A minibinder against a DUF2190 domain-containing protein

The site on this Phyllobacteriaceae protein posed a mixed chemical problem: a binder had to cover a small nonpolar patch, formed mostly by loops, while accommodating the lysines and acidic side chains around it. No experiments were involved, and all structures and binding effects here are computational predictions.

Target: MLSNERNTKSRTANRRVVPVKAATVIFAGALVVNDAGKAAPGKTAAGLVGLGRAAETVDNTSGGKSIEIDAGTFLFGNSSADPVTAASIGKDVYIVDDETVAATSDTNARSVAGICFDVDDSGVWVTFA

Starting binder, 63 residues: DEFPYDYDLSPEDRAEYQEAKRAYRAEGYSRAQLERFLRYVAWRLRLRARGGDRDRDRDRRRQ

Modelled complex:
């Protein structure tokens, strides 16, 4: 708990570099997740957190690679089975795969991708911090 | 044999592909995602094999 002012450091950052999970390919433009400290493509699973959009394709089949991930607001596909709607704006949306989000967690089978910023005929605008 | 995209790879590249396949299958991806990833891995291995003479030439020149 503070008792005086704090020199809190800041940075302007919309990109982070994360080690890629072993034996993993991440395509440029993919929805990237944090899987226990490693970057992986989005999938339907619990225990993940959406990080953002892959800035480049990385093939980590041989191991030892990292990937640049963009935070910000990006367009992803809308699940036909569990569609994001205008009612979802400002709420969490959930990872289906590396290009698709859904409106609900499907009873905790899906992890949070980010916040629905907007939705239209093109898909879902998802904000990643 | 599911995902037999390594049919024309060298024995060494096929071994690398099979290790990737085992690892990817353990990760709980959908069948569609597995197909895309493994086709990409096989494609990258084919590309590496075709470009191998260029890489060997570069490595030789660095010596």
């Amino acid at each position: 708990m503070l008792s005086n002012e704090r020199n809190t450091k800041s940075r302007t950052a919309n990109r982070r570099v994360v080690p890629v999970k072993a034996a993993t390919v991440i395509f440029a433009g993919a929805l990237v997740v944090n899987d226990a400290g490693k970057a992986a493509p989005g999938k339907t699973a619990a225990g993940l957190v959406g990080l953002g959009r892959a800035a480049e394709t990385v093939d980590n089949t041989s191991g030892g690679k990292s990937i640049e991930i963009d935070a910000g607001t990006f367009l992803f596909g809308n699940s036909s089975a569990d569609p994001v709607t205008a009612a979802s704006i400002g709420k969490d949306v959930y990872i289906v795969d590396d290009e698709t989000v859904a409106a609900t967690s499907d009873t905790n089978a899906r992890s949070v991708a980010g916040i629905c910023f907007d939705v239209d005929d093109s898909g879902v605008w998802v904000t990643f911090a | 044999d599911e995902f037999p995209y390594d049919y024309d790879l060298s024995p060494e590249d096929r071994a690398e592909y099979q290790e990737a396949k085992r690892a990817y299958r353990a990760e709980g991806y959908s069948r569609a995602q597995l197909e895309r990833f493994l086709r990409y891995v096989a494609w990258r291995l084919r590309l590496r094999a075709r470009g191998g003479d260029r890489d060997r030439d570069r490595d030789r020149r660095r010596q």

The binder met the site with two helices and their connecting loop. Each step applied several swaps to the baseline, the best design up to that point.

1. The A20L+R36K+F37Y variant's affinity probably rose above the starting design's. On the first helix, Leu20 packed against target Ala23 and Thr61, where alanine had only grazed Thr61. On the second, Lys36 kept arginine's salt bridge to target Glu99. Tyr37 left phenylalanine's place on target Phe27 and Pro41 for Ala23, Thr24 and Val25, hydrogen-bonding to the Ala23 backbone. Binder Tyr29 also gained a hydrogen bond to the target's Pro41 backbone. Fuller packing plausibly helped, though no single swap could be credited. This became the baseline.

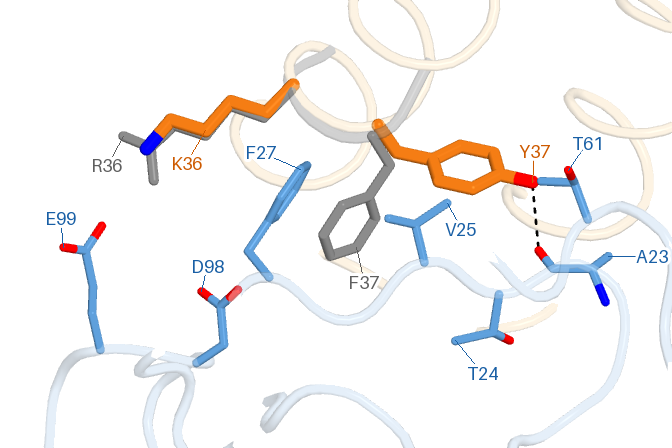
F37Y and R36K near target Ala23, Val25 and Glu99, with old side chains gray, new ones orange and target residues blue. Throughout, dashed lines are the polar contacts of just the one model drawn; the discussion ignores those that don't recur across predictions.

2. Y29K+Q33N was flagged for a large predicted affinity loss. Tyr29, in the binder's loop, had lain against target Pro41 and Lys43, while second-helix Gln33 had hydrogen-bonded to the target's Gly42 backbone and touched Asp97. The variant could not be placed reliably. Lysine may have repelled Lys43, and asparagine may have fallen short of Gly42.

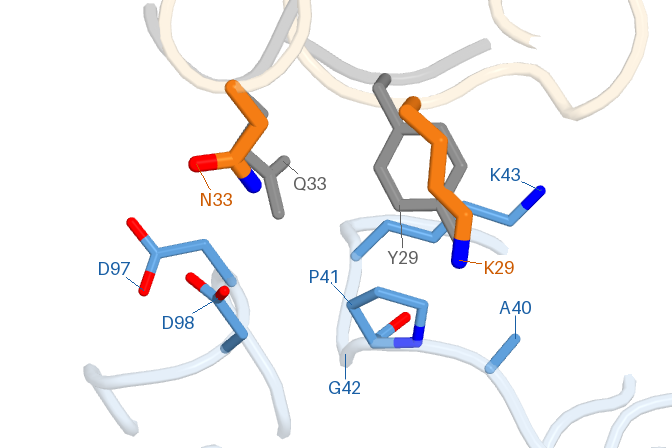
Y29K and Q33N, overlaid on the baseline pose, near target Pro41, Gly42 and Lys43.

3. In the E27D+Q33E+Y40V variant, predicted recognition of the target was far poorer than the baseline's, with no dependable pose. First-helix Glu27 had formed salt bridges to target Lys21 and Lys43; aspartate kept the charge but shortened the reach. Glu33 brought an acid toward target Asp97. Valine removed a second-helix ring that had covered target Val25, Phe27 and Asp59 and hydrogen-bonded to the last.

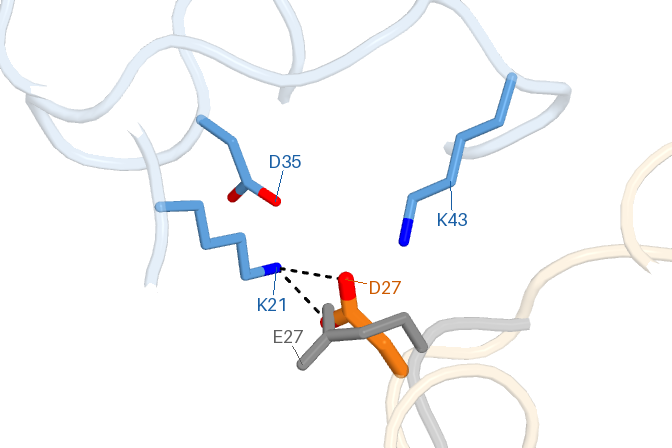
E27D with target Lys21, Asp35 and Lys43.

4. With Y24Q+Y29E+Q33K, the modelled complex seemed much more loosely bound, and its arrangement was uncertain. First-helix Tyr24 had rested on target Thr24. Glu29 and Lys33 offered charges complementary to target Lys43 and Asp97, but these apparently could not make up for losing the rings and the glutamine.

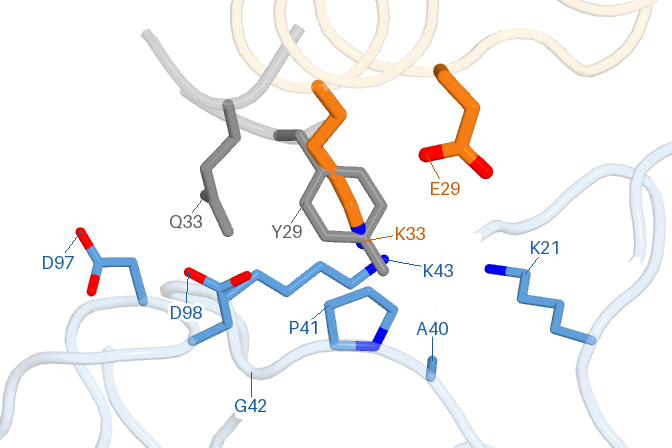
Q33K and Y29E near target Pro41, Lys43 and Asp97.

5. Edited by A23G+Y37M+R44N, the binder was expected to bind less strongly. Gly23 gave up alanine's faint contact with target Ala23. Met37 only brushed target Val25, Phe27 and Pro41, without tyrosine's hydrogen bond. On the second helix, Asn44 reduced arginine's salt bridge with target Asp59 to a hydrogen bond, and binder Tyr29 lost its bond to the Pro41 backbone. The interface survived, but thinner contacts probably weakened it.

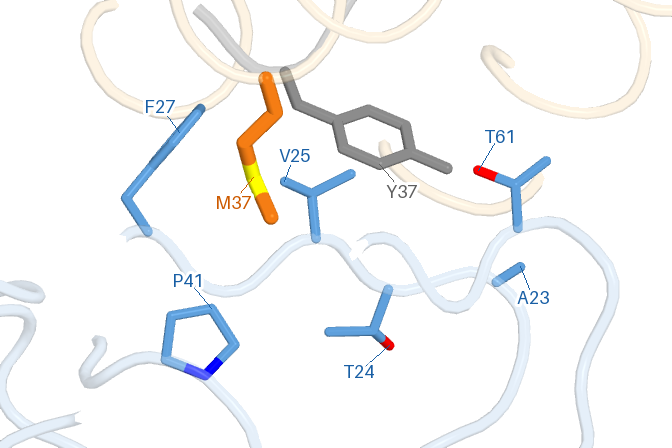
Y37M with target Val25, Phe27 and Pro41.

6. For this binder, Y29E+Y40V was predicted to hinder binding severely. No credible pose remained after removing both the ring on target Pro41 and the ring on Val25 and Phe27. Valine is nonpolar, but was probably too small to cover the same surface.

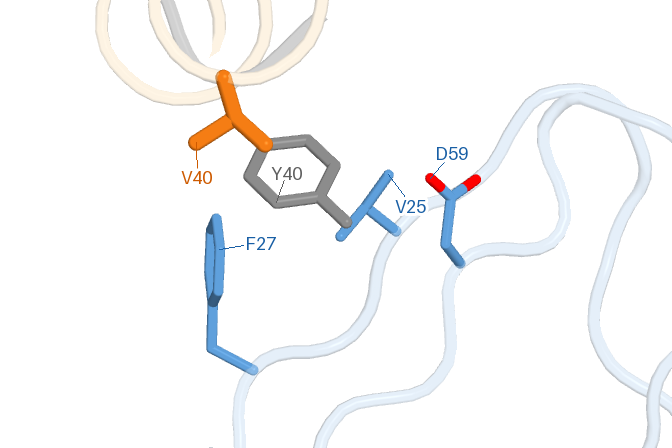
Y40V, overlaid on the baseline pose, with target Val25, Phe27 and Asp59.

7. The Y29I+Y40F variant's affinity probably sank far below the baseline's, and its placement was unresolved. Phe40 kept the ring but lacked a hydroxyl for target Asp59. Ile29 put a branched side chain where a flat one had met target Pro41, a poorer shape for stacking on proline.

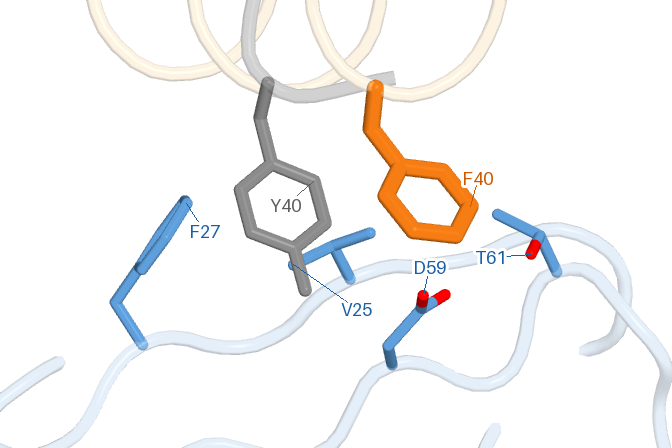
Y40F with target Val25, Phe27, Asp59 and Thr61.

8. Y29D+Y37I+V41L pointed to a steep loss of predicted affinity, leaving no trustworthy pose. Aspartate and isoleucine could hardly reproduce the tyrosines' packing on target Pro41 and on Ala23 through Val25. Second-helix Val41 had only skimmed target Thr61, and the effect of enlarging it could not be separated out.

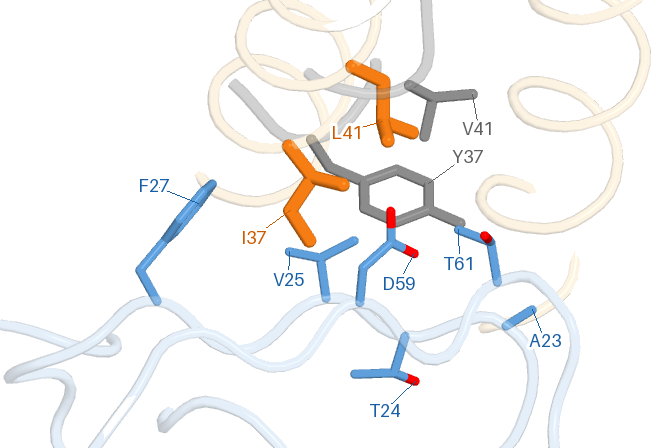
Y37I and V41L near target Ala23, Val25 and Thr61.

9. In the A23L+E27K variant, computed recognition was much poorer, with no settled binding mode. Lys27 reversed the charge facing target Lys21 and Lys43, which probably outweighed any attraction to the target's nearby Asp35. Leu23 added bulk where alanine had just reached target Ala23.

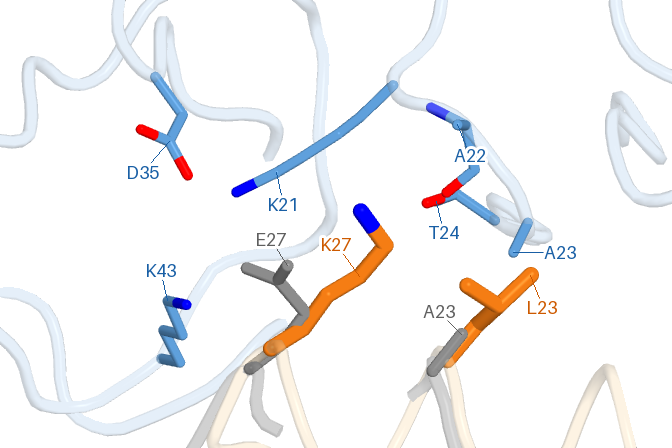
E27K and A23L, overlaid on the baseline pose, near target Lys21, Ala23 and Lys43.

10. With Q33D+Y37F, the predicted complex seemed far looser and lacked a reliable geometry. Phe37 could not offer tyrosine's hydrogen bond to target Ala23, but the starting design had docked with phenylalanine there. Suspicion therefore fell more on Asp33, shorter than glutamine and like-charged with target Asp97.

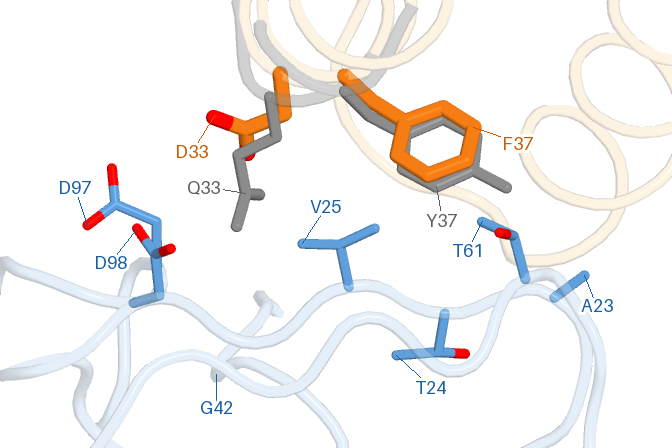
Y37F and Q33D near target Ala23, Gly42 and Asp97.

11. Given Y29L+K36A, the binder was expected to bind much less strongly, and no convincing pose emerged. Leucine kept nonpolar bulk for target Pro41 but no aromatic face, while alanine could not form the salt bridge to target Glu99.

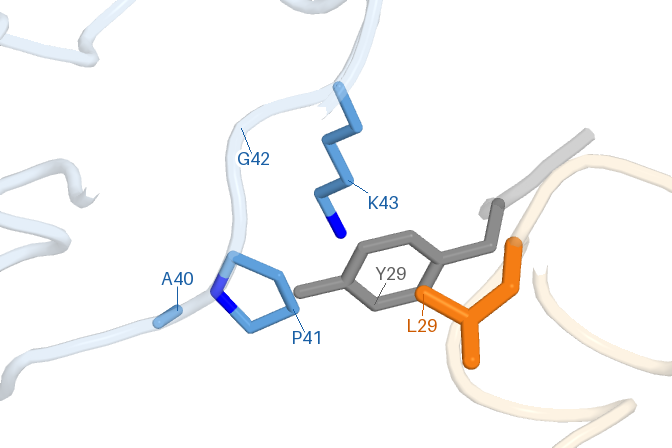
Y29L with target Pro41, Gly42 and Lys43.

12. E27Q+K36D greatly hindered binding in the prediction, leaving the binder's position undefined. Gln27 neutralized the partner of target Lys21 and Lys43, and Asp36 replaced attraction to target Glu99 with likely repulsion. Charge pairing probably suffered on both helices.

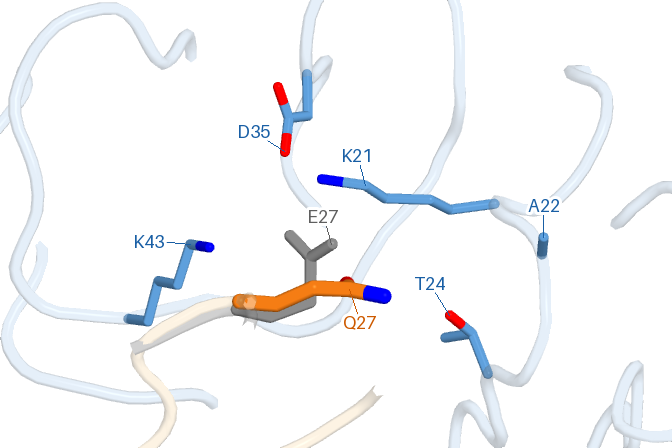
E27Q, overlaid on the baseline pose, with target Lys21, Asp35 and Lys43.

13. The E27Y+Q33L variant's affinity probably fell well below the baseline's, again without a dependable pose. Tyrosine offered no negative charge to the target's lysines, and leucine's side chain could not hydrogen-bond to target Gly42. Added hydrophobic surface seemed a poor substitute.

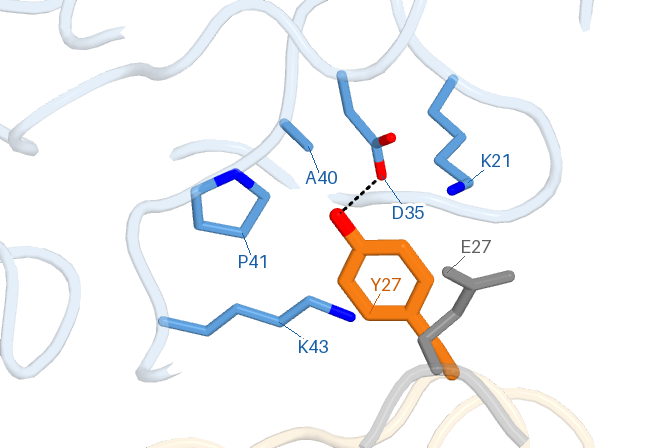
E27Y with target Lys21, Asp35 and Lys43.

14. A23T+Y29F drew a flag for a large predicted affinity loss, with no clear docking. Phe29 retained a ring for target Pro41 but lacked the hydroxyl, and threonine, less suited to helices than alanine, might have crowded target Ala23. The earlier contacts did not readily explain so large a drop.

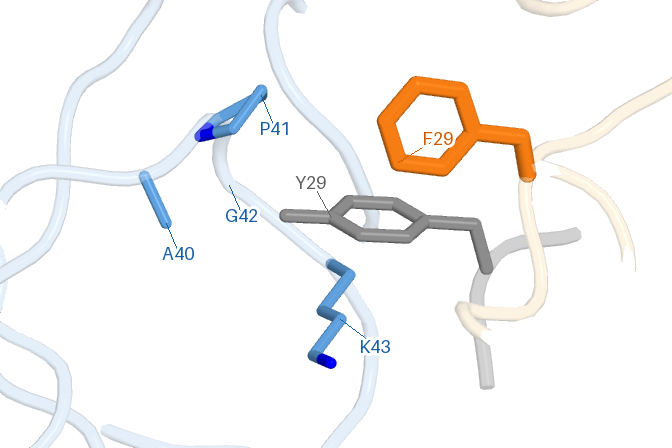
Y29F with target Pro41, Gly42 and Lys43.

15. In the L20Y+R44M variant, modelled recognition was far poorer and the pose indeterminate. Tyrosine may have been too large for leucine's place against target Ala23 and Thr61, while methionine forfeited the salt bridge to target Asp59.

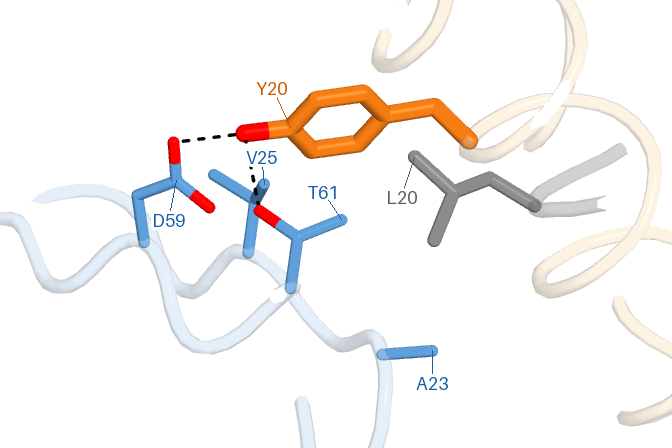
L20Y with target Ala23, Val25, Asp59 and Thr61.

16. With L20A+Y29A, the complex seemed much more loosely bound in the model, which offered no firm placement. Both swaps stripped away packing. Since the starting design had docked with Ala20, losing the ring against target Pro41 and Lys43 was the likelier cause.

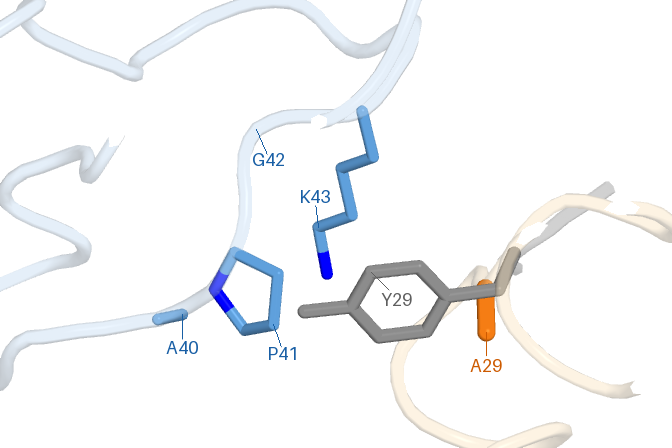
Y29A with target Pro41, Gly42 and Lys43.

17. Edited by Y24F+Y40F, the binder was predicted to bind more strongly. Phe24 lightly touched target Ala23, Thr24, Val25 and Thr61, where tyrosine had packed on Thr24. Phe40 kept its packing on target Val25, Phe27 and Asp59 without the hydrogen bond. Binder Tyr29 lost its bond to target Pro41, while binder Tyr37 now lay on Val25, Phe27 and Pro41 and hydrogen-bonded to Asp98. Shedding hydroxyls may have lowered the cost of burying the rings, though the contacts alone did not explain the gain. This became the baseline, and it cast Y29I as the likelier problem in step 7.

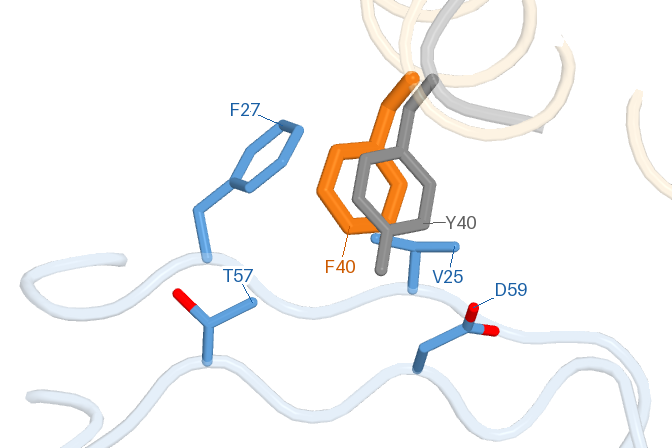
Y40F with target Val25, Phe27, Thr57 and Asp59.

18. For this binder, L20I+Y37W+F40R was predicted to hinder binding severely, and no reliable pose was found. Isoleucine changed the shape facing target Ala23 and Thr61, and tryptophan may have overfilled tyrosine's place. Arg40 could in principle have paired with target Asp59, but brought charge onto nonpolar Val25 and Phe27.

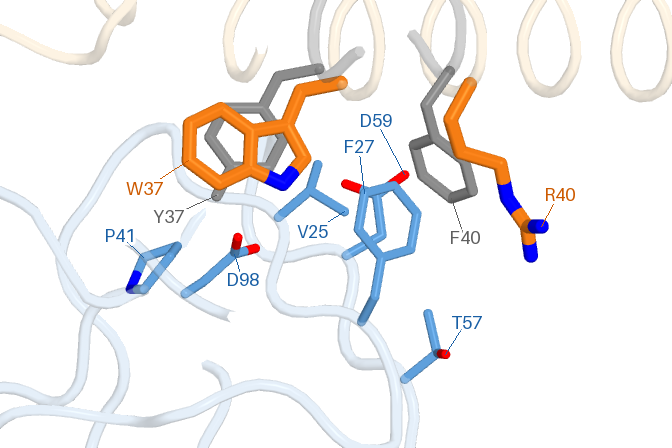
Y37W and F40R near target Val25, Phe27, Asp59 and Asp98.

The best design came from step 17 and carried A20L+Y24F+R36K+F37Y+Y40F. Its interface was modelled with confidence, and its predicted binding was far better than the starting design's.

Final binder: DEFPYDYDLSPEDRAEYQELKRAFRAEGYSRAQLEKYLRFVAWRLRLRARGGDRDRDRDRRRQ

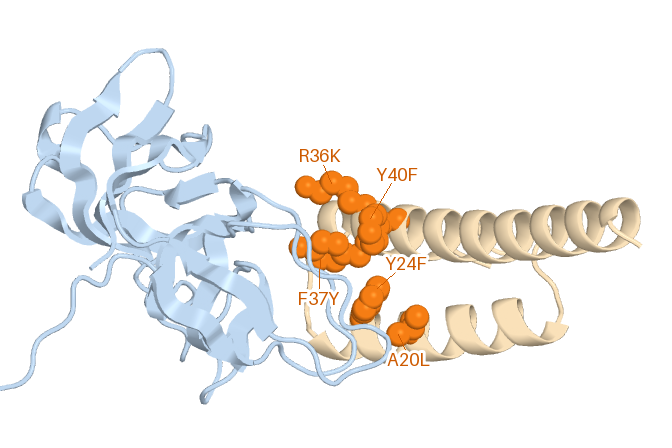
The final complex, with the target pale blue, the binder pale orange and side chains changed from the start as orange spheres.

For this target, the predictions favor an aromatic core with polar partners around it. Binder Tyr37 and Phe40 covered the target's Val25 and Phe27, Leu20 packed on target Ala23 and Thr61, and Phe24 lay lightly alongside. Tyr29 sat against target Pro41 and Lys43, and every variant replacing it fared much worse. At the rim, the favored binder residues were Glu27 for target Lys21 and Lys43, neutral Gln33 for the Gly42 backbone, Lys36 for Glu99, and Arg44 for Asp59.

The predictions argue against trading these rings for small or charged side chains, shortening or charging Gln33, and neutralizing or reversing the rim charges. Because the swaps always came in groups, each positional preference remains an inference.